# An antibody Fv against a Caudoviricetes DNA-binding domain protein

The starting design is an antibody Fv that sits against the helices and a connecting loop of its target, a DNA-binding domain protein from unclassified Caudoviricetes.

Target: MNNEEVISLIKIYIDDHFAGSQSQYAESMNVSPQFVSAVLRNKKSPSKQMMEHIGVEKIVTTSYKSK

Starting design: VH: QVQLQQSGAELVRPGASVTLSCKASGYDLNIRAMHWVKQTPVHGLEWIGTINKLTDKTAYNQKFKGKAILTAGKSSSTAYMELRSLTSEDSAVYYCTGSHDGKRYWGQGTLVTVSA VL: DVVMTQTPLSLPVSLGDQASISCRSSQSLLDSQGETYVHWYLQKPGQSPNLLIYKTSERASGVPDRFSGSGSGTDFTLKISRVEAEDLGVYFCSQLYTGRLTFGGGTKLEIK

Folding the sequences together gives this model.
């Protein structure tokens, strides 16, 4: 899943649990409303807590190729 | 457009269980939550619980723990509520409700009548 | 859970009167930005509830400007400046926080 899909899920979560209030969501996540706005505009990555509340996790994979 | 279509009225005996359904169209239950609400003349509207299939979490009003069980079907379209060990206190209209794009949608309600 | 206490239970009016309905929450509903999120619904006989006011004071689309909401913290009010016949029914306040939805007990607006 890409960043745009994660942002869409966060928007839906805010609607479902906070009636669309970004500021109440931000308070519950211990982040600023400005940070939430930046995440929703794809300017910052979501916090770990924000990802956990929509049931996603960041997966980092490492690969090697021969020279 | 969003539509929430609930199952038909139920006439049941005390001690039985019943399962109510809420079929959603234009509303993807894989990513959106569904709330269930009980309505009686005495208590008005009471929130029963919320199911969120995406997070695999279900929240309940403490009053309804053990009474109601919320599930969602394997498809993206139907939510269920089981009411257990029915008594006359469970006679009510039950609604499913959810939000989409800043608007709240309600099913038409399911009347449950518990009669000896 | 947040308990919403609504008064009066019944509000008889004449057409053209002002009506006022009160809702009190068991705990403050202010967020860190000073915003409050109480919502008001009207339920007409035989229908599901319909949204009138969201975020304490914002009218939903298509709601006439004779409806107004106000309040802060724990005390919230819905006012109807001039009651019309189409306004009759049962009014509910509600709040939604962390996915937990609660309602006031309802106020029946009816003709004297």
């Amino acid at each position: 899943m890409n960043n745009e899909e994660v942002i869409s899920l966060i928007k839906i979560y805010i609607d479902d649990h906070f009636a669309g209030s970004q500021s109440q969501y931000a308070e519950s996540m211990n982040v600023s409303p400005q940070f939430v706005s930046a995440v929703l505009r794809n300017k910052k990555s979501p916090s770990k807590q924000m990802m956990e509340h929509i049931g996603v996790e960041k997966i980092v994979t490492t690969s090697y190729k021969s020279k | 457009q969003v539509q929430l279509q609930q199952s038909g009225a139920e006439l049941v005996r005390p001690g039985a269980s019943v399962t109510l359904s809420c079929k959603a169209s234009g509303y993807d239950l894989n990513i959106r939550a569904m709330h269930w609400v009980k309505q009686t003349p005495v208590h008005g509207l009471e929130w029963i619980g919320t199911i969120n299939k995406l997070t695999d979490k279900t929240a309940y009003n403490q009053k309804f723990k053990g009474k109601a069980i919320l599930t969602a079907g394997k498809s993206s379209s139907t939510a269920y509520m089981e009411l257990r060990s029915l008594t006359s206190e469970d006679s009510a209209v039950y609604y499913c409700t959810g939000s989409h794009d800043g608007k709240r949608y309600w099913g038409q309600g399911t009347l449950v009548t518990v009669s000896a | 859970d947040v308990v919403m206490t609504q008064t009066p239970l019944s509000l008889p009016v004449s057409l053209g009167d002002q009506a006022s309905i009160s809702c009190r929450s068991s705990q403050s509903l202010l967020d860190s930005q000073g915003e409050t999120y109480v919502h008001w619904y009207l339920q007409k006989p035989g229908q599901s509830p319909n949204l009138l006011i969201y975020k304490t004071s914002e009218r939903a689309s298509g709601v006439p400007d004779r409806f107004s909401g106000s309040g802060s913290g724990t005390d919230f009010t819905l006012k109807i400046s001039r009651v019309e016949a189409e306004d009759l029914g049962v009014y509910f306040c509600s709040q939604l926080y962390t996915g937990r939805l609660t309602f006031g007990g309802g106020t029946k607006l009816e003709i004297k």

All structures and effects on binding described here are computed, not measured. Numbering is sequential along each chain and follows no antibody scheme.

Heavy Ile31, Arg32, Leu54 and Thr55 cover a hydrophobic patch formed by target Leu9, Ile12 and Ile54, while heavy Ala33 and His35 hydrogen-bond to target Asp16. Light Thr98 and Gly99 pair backbone to backbone with target His17, and CDR-L1 rests against target Ser21, Ser23, Gln24 and Pro33. Each candidate derives from the template, the best design so far.

## Candidate 1: heavy Asn52Tyr

Heavy Asn52Tyr is predicted to be a strongly affinity-enhancing mutation. The asparagine in CDR-H2 only grazes target Tyr13 and His17, whereas tyrosine packs against both. Its larger, aromatic side chain probably fills space beside the two target rings. This candidate becomes the template.

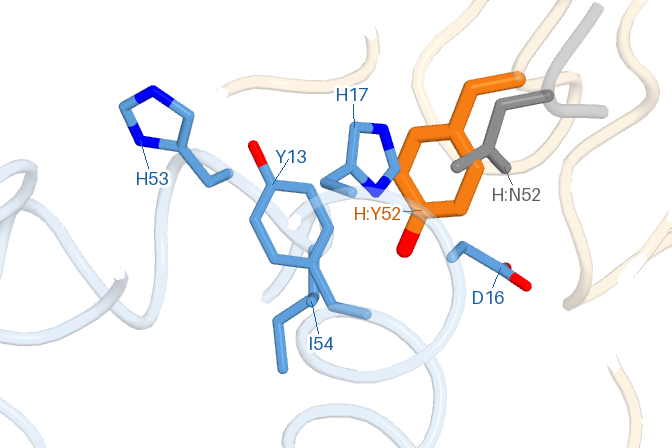
Heavy Asn52Tyr is shown with the old side chain gray, the new one orange, and target residues including Tyr13 and His17 blue. Only one of the repeated predictions is pictured each time, with dashes for its possible hydrogen bonds; a bond that most other predictions lack is treated as absent in the text.

## Candidate 2: heavy Ser99Ala and light Tyr37Gln

Swapping in heavy Ser99Ala and light Tyr37Gln is expected to leave the Fv a weaker binder. Heavy residue 99, in CDR-H3, scarcely reaches target Asp15 and Asp16 in either form. In CDR-L1, glutamine keeps the tyrosine's contact with target Ser21 and adds Gln24, so an added contact need not mean a better design. The template stands.

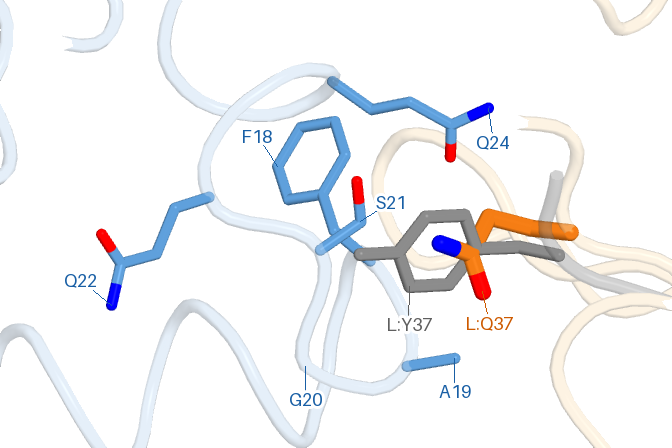
Light Tyr37Gln is shown beside target Ser21 and Gln24.

## Candidate 3: heavy Ala33Asn, heavy Tyr52Phe and light Gly99Glu

With heavy Ala33Asn, heavy Tyr52Phe and light Gly99Glu in place, predicted binding falls sharply. The asparagine adds a hydrogen bond to the backbone of target Asp16, the glutamate adds one to His17, and the phenylalanine still meets Tyr13 and His17. Heavy Arg32 gains a salt bridge to target Asp16, but light Gln33 loses target Ser23 and Pro33, and light Tyr97 loses target Phe18. Larger residues may shift the Fv's seating, although no single mutation can be blamed.

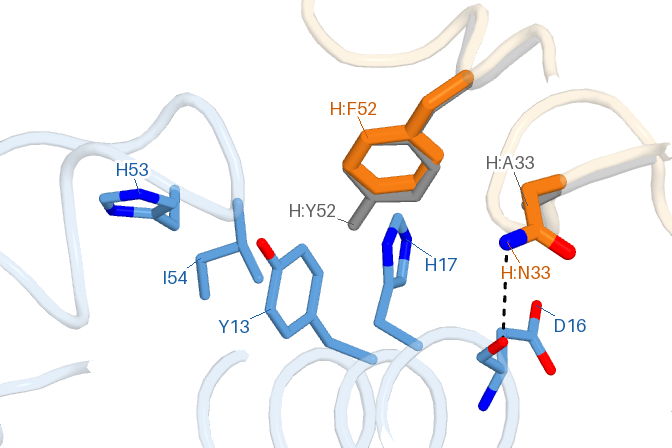
Heavy Tyr52Phe and Ala33Asn appear with target Tyr13, Asp16 and His17.

## Candidate 4: light Tyr37Gln

Alone, light Tyr37Gln is a strongly affinity-reducing mutation in the predictions. Glutamine again touches target Ser21 and Gln24 where tyrosine touches Ser21, so the contacts do not explain the loss. The milder decline of candidate 2 suggests that heavy Ser99Ala partly compensates.

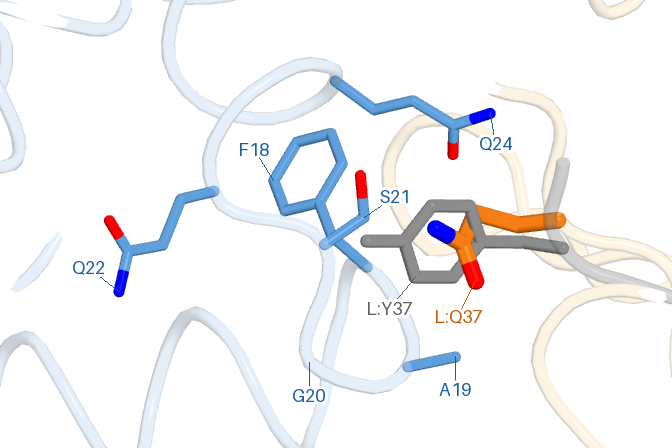
Light Tyr37Gln is drawn against the target stretch around Ser21 and Gln24.

## Candidate 5: light Asp31His and Leu96His

Introducing light Asp31His and Leu96His is predicted to make a much weaker binder. Light Asp31 hydrogen-bonds to target Ser21 and Ser23, while its replacement only brushes Glu27. Light His96 retains the leucine's packing against target His17, Phe18 and Ala19 and bonds to the Ala19 backbone. Light Glu35 and Thr36 gain hydrogen bonds, but light Gln33 and Tyr97 lose packing. Removing a carboxylate well suited to serine hydroxyls is one plausible cost, though it is not tested separately.

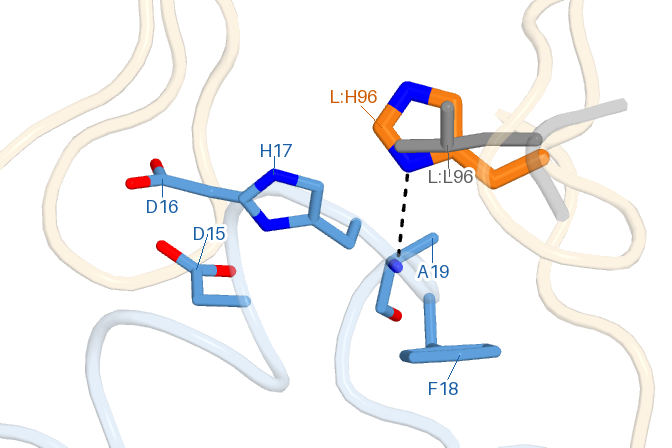
Light Leu96His is shown with target His17, Phe18 and Ala19.

## Candidate 6: heavy Thr55Ile

With heavy Thr55Ile in place, computed binding stays about level. Threonine at this CDR-H2 position rests on target Ile54, and isoleucine reaches His53 as well. The extra nonpolar surface seems to add little, and the template keeps threonine.

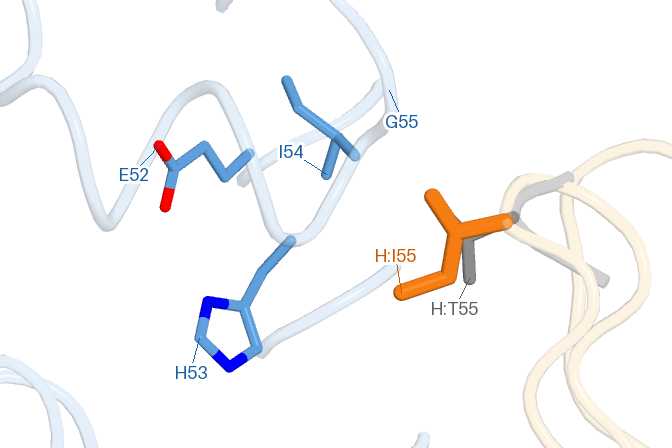
Heavy Thr55Ile appears beside target His53 and Ile54.

## Candidate 7: light Gln33Ser and Gly99Ser

Light Gln33Ser with Gly99Ser is predicted to be an affinity-reducing pair. Shortening light residue 33 gives up packing on target Ser23 and Pro33, leaving only a faint touch on Ser23. Light Ser99 keeps the backbone bond to target His17 and adds packing and another hydrogen bond there, while light Tyr37 gains target Gly20. Either the lost packing or the replacement of glycine could be responsible.

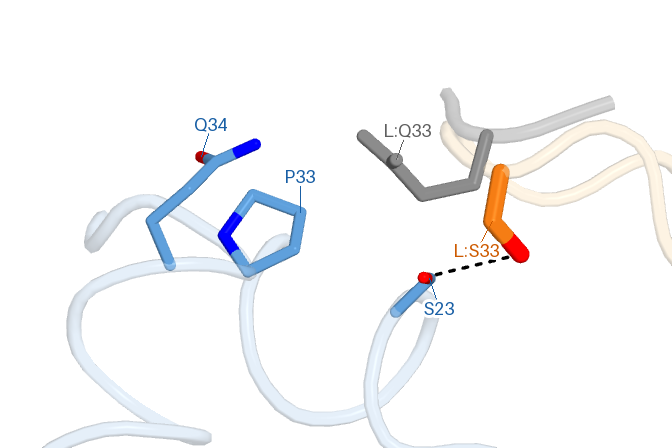
Light Gln33Ser is shown near target Ser23, Pro33 and Gln34.

## Candidate 8: heavy Ser99Ala, light Tyr37Gln and light Thr98Asp

Swapping in heavy Ser99Ala, light Tyr37Gln and light Thr98Asp is expected to give a stronger binder. The first two make the same contacts as in candidate 2, so Thr98Asp, the only difference, accounts for the reversal in this background. Like threonine, the CDR-L3 aspartate bonds through its backbone to target His17 and lies against Phe18. Charge or loop shape may matter, but the contacts offer no explanation. All three mutations enter the template.

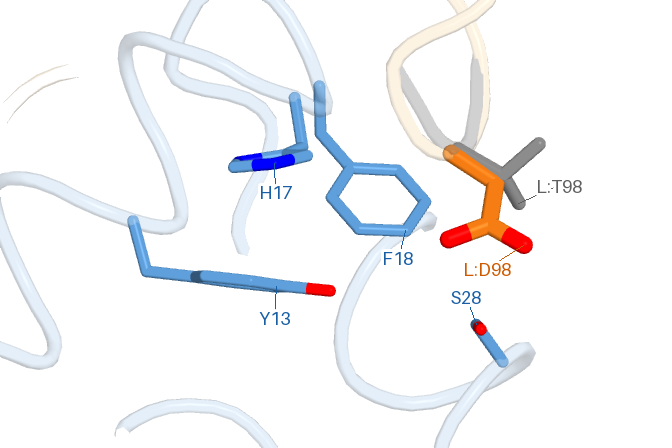
Light Thr98Asp is drawn with target Tyr13, His17, Phe18 and Ser28.

## Candidate 9: heavy Leu54Phe

With heavy Leu54Phe in place, predicted binding falls. Both side chains contact target Leu9 and Ile54, so the difference may lie in shape, with branched leucine fitting this aliphatic patch better than a flat ring.

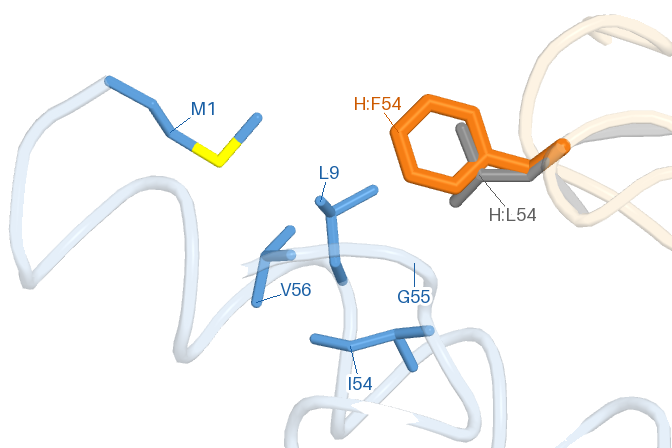
Heavy Leu54Phe is shown with target Leu9 and Ile54.

## Candidate 10: heavy Leu54Glu

Heavy Leu54Glu is computed to be a severely affinity-reducing mutation, and no reliable bound arrangement emerges. In the template's pose, glutamate would put a charge against target Leu9 and Ile54, which probably cannot repay the cost of stripping away its water. Leucine stays.

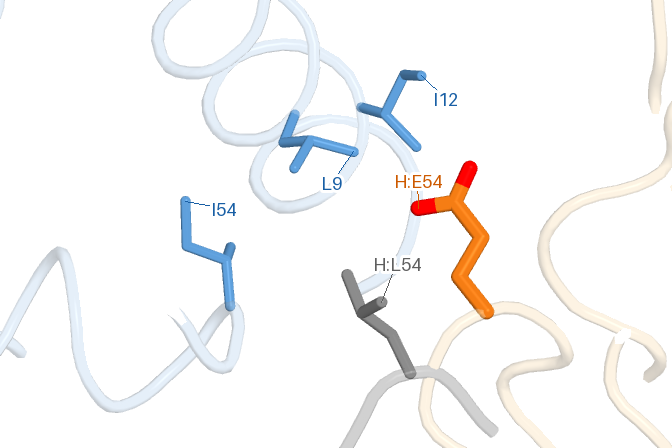
Heavy Leu54Glu is laid onto the earlier pose, beside target Leu9, Ile12 and Ile54.

## Candidate 11: heavy Tyr27Pro

Introducing heavy Tyr27Pro is predicted to leave a far weaker binder, whose position on the target is uncertain. The tyrosine hardly meets target Asp16, so the damage is probably indirect. Losing the ring or imposing proline's rigid backbone may distort CDR-H1, which carries several contact residues.

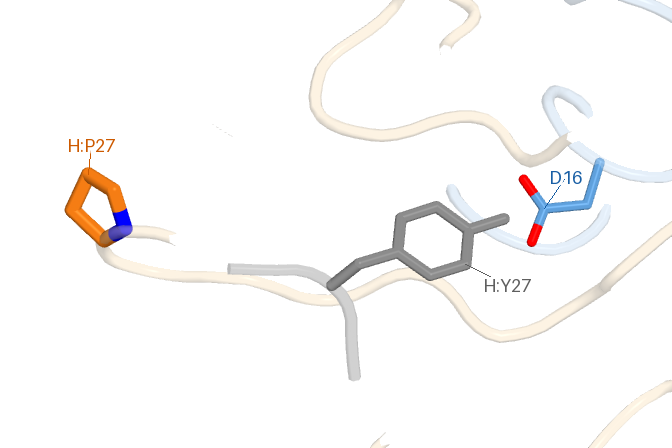
Heavy Tyr27Pro is superimposed on the earlier pose near target Asp16.

## Candidate 12: heavy Ala33Tyr and light Gln33Asn

With heavy Ala33Tyr and light Gln33Asn, modelled binding drops steeply, and the Fv cannot be placed with confidence. The alanine sits against target Asp16, where a tyrosine may not fit, and the shorter asparagine may fall short of target Ser23 and Pro33. The two effects cannot be separated.

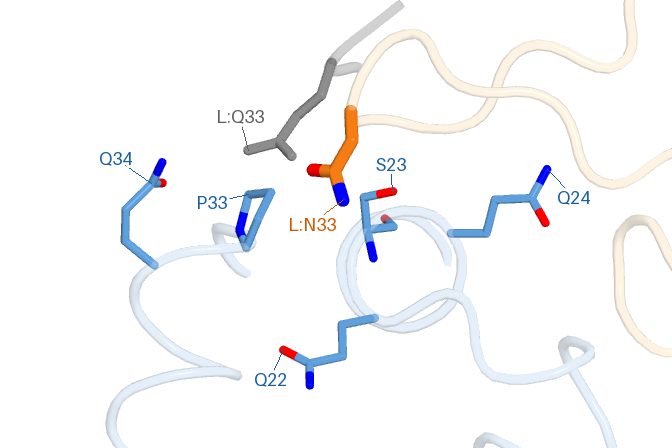
Light Gln33Asn is overlaid on the earlier pose with target Ser23 and Pro33.

## Candidate 13: heavy Arg32Ala, light Asp98Asn and light Gly99Arg

Together, heavy Arg32Ala, light Asp98Asn and light Gly99Arg are predicted to reduce affinity greatly, leaving no dependable model of the complex. In the template, heavy Arg32 lies against target Ile12 and forms a salt bridge with Asp16, a bridge alanine cannot make. The light mutations remove a negative charge and add a bulky positive one where CDR-L3 pairs with target His17. Any of these could contribute.

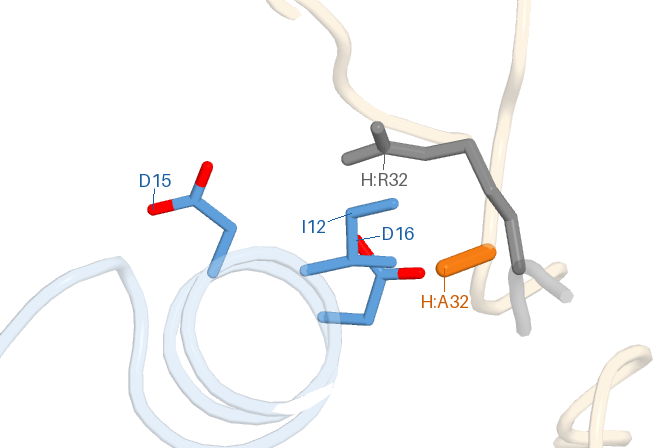
Heavy Arg32Ala is laid onto the earlier pose with target Ile12, Asp15 and Asp16.

## Candidate 14: heavy Tyr52Phe and light Asp98Thr

Swapping in heavy Tyr52Phe and light Asp98Thr is expected to yield a much weaker binder, with no well-defined pose. One mutation removes the hydroxyl from the ring beside target Tyr13 and His17, and the other undoes candidate 8's favorable change beside target Phe18. The reversion is a likely contributor, while the hydroxyl's own role remains unresolved.

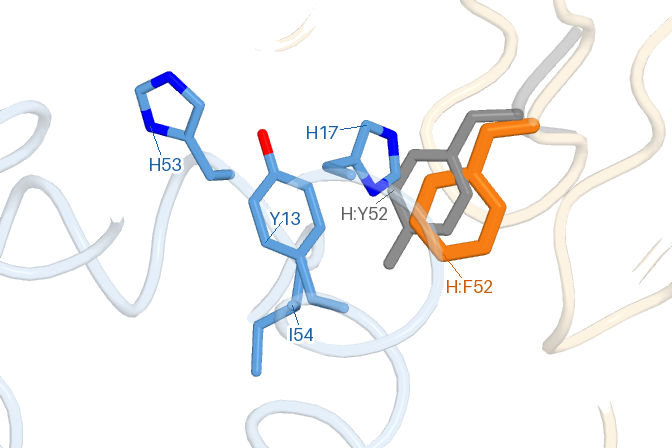
Heavy Tyr52Phe is superimposed on the earlier pose beside target Tyr13 and His17.

## Candidate 15: heavy Gly102Thr and light Leu29Phe

With heavy Gly102Thr and light Leu29Phe in place, predicted binding rises. Heavy residue 102, in CDR-H3, makes no lasting target contact in either form. Light residue 29 goes from skimming target Gln24 to bonding with it through its own backbone, while light Gln33 releases target Ser23 and Pro33. This suggests that CDR-L1 settles differently, but neither mutation can be credited alone. Both join the template.

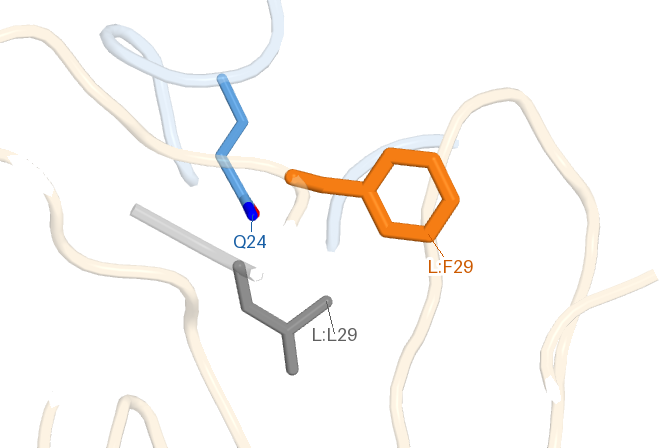
Light Leu29Phe is shown by target Gln24, with the old binder laid onto the new pose.

## Candidate 16: light Leu96Ser and Asp98Tyr

Light Leu96Ser with Asp98Tyr is computed to be a strongly affinity-reducing pair, and no trustworthy placement results. Serine probably cannot replace leucine's packing against target His17, Phe18 and Ala19, and tyrosine puts a large neutral ring where aspartate meets Phe18. Either may be costly, and the template is retained.

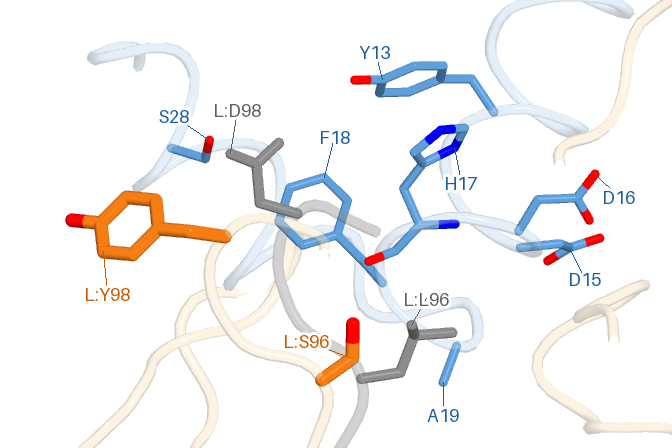
Light Asp98Tyr and Leu96Ser are overlaid on the earlier pose with target His17, Phe18 and Ala19.

## The resulting design

The best design is candidate 15, which carries heavy Asn52Tyr, Ser99Ala and Gly102Thr with light Leu29Phe, Tyr37Gln and Thr98Asp. It is predicted to bind far better than the start, through a confidently modelled interface.

Final design: VH: QVQLQQSGAELVRPGASVTLSCKASGYDLNIRAMHWVKQTPVHGLEWIGTIYKLTDKTAYNQKFKGKAILTAGKSSSTAYMELRSLTSEDSAVYYCTGAHDTKRYWGQGTLVTVSA VL: DVVMTQTPLSLPVSLGDQASISCRSSQSFLDSQGETQVHWYLQKPGQSPNLLIYKTSERASGVPDRFSGSGSGTDFTLKISRVEAEDLGVYFCSQLYDGRLTFGGGTKLEIK

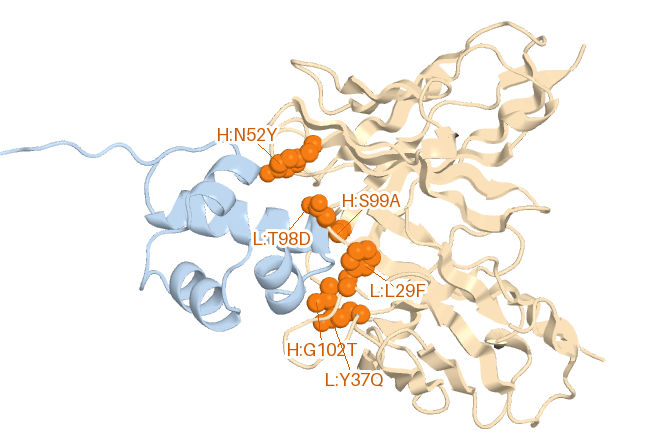
The whole final complex shows the target in pale blue and the binder in pale orange, with side chains that differ from the start as orange spheres.

## What this target asks of a binder

The predictions favor an interface centered on target Asp16 and His17. Heavy Arg32 supplies a positive charge for the aspartate, heavy Ala33 and His35 hydrogen-bond to it, and the backbone of light Asp98 and Gly99 holds the histidine. Around this center, they favor tyrosine at heavy 52 against target Tyr13 and His17, and leucine at heavy 54 against target Leu9 and Ile54. The best design also keeps nonpolar light Leu96 over target Phe18 and Ala19, and light Asp31 as a hydrogen-bond partner for target Ser23.

The predictions disfavor glutamate or phenylalanine at heavy 54, proline at heavy 27, and light Tyr37Gln on its own. Every candidate that enlarges heavy Ala33 or light Gly99 also fares worse, although always alongside other mutations, so small residues are the cautious choice there.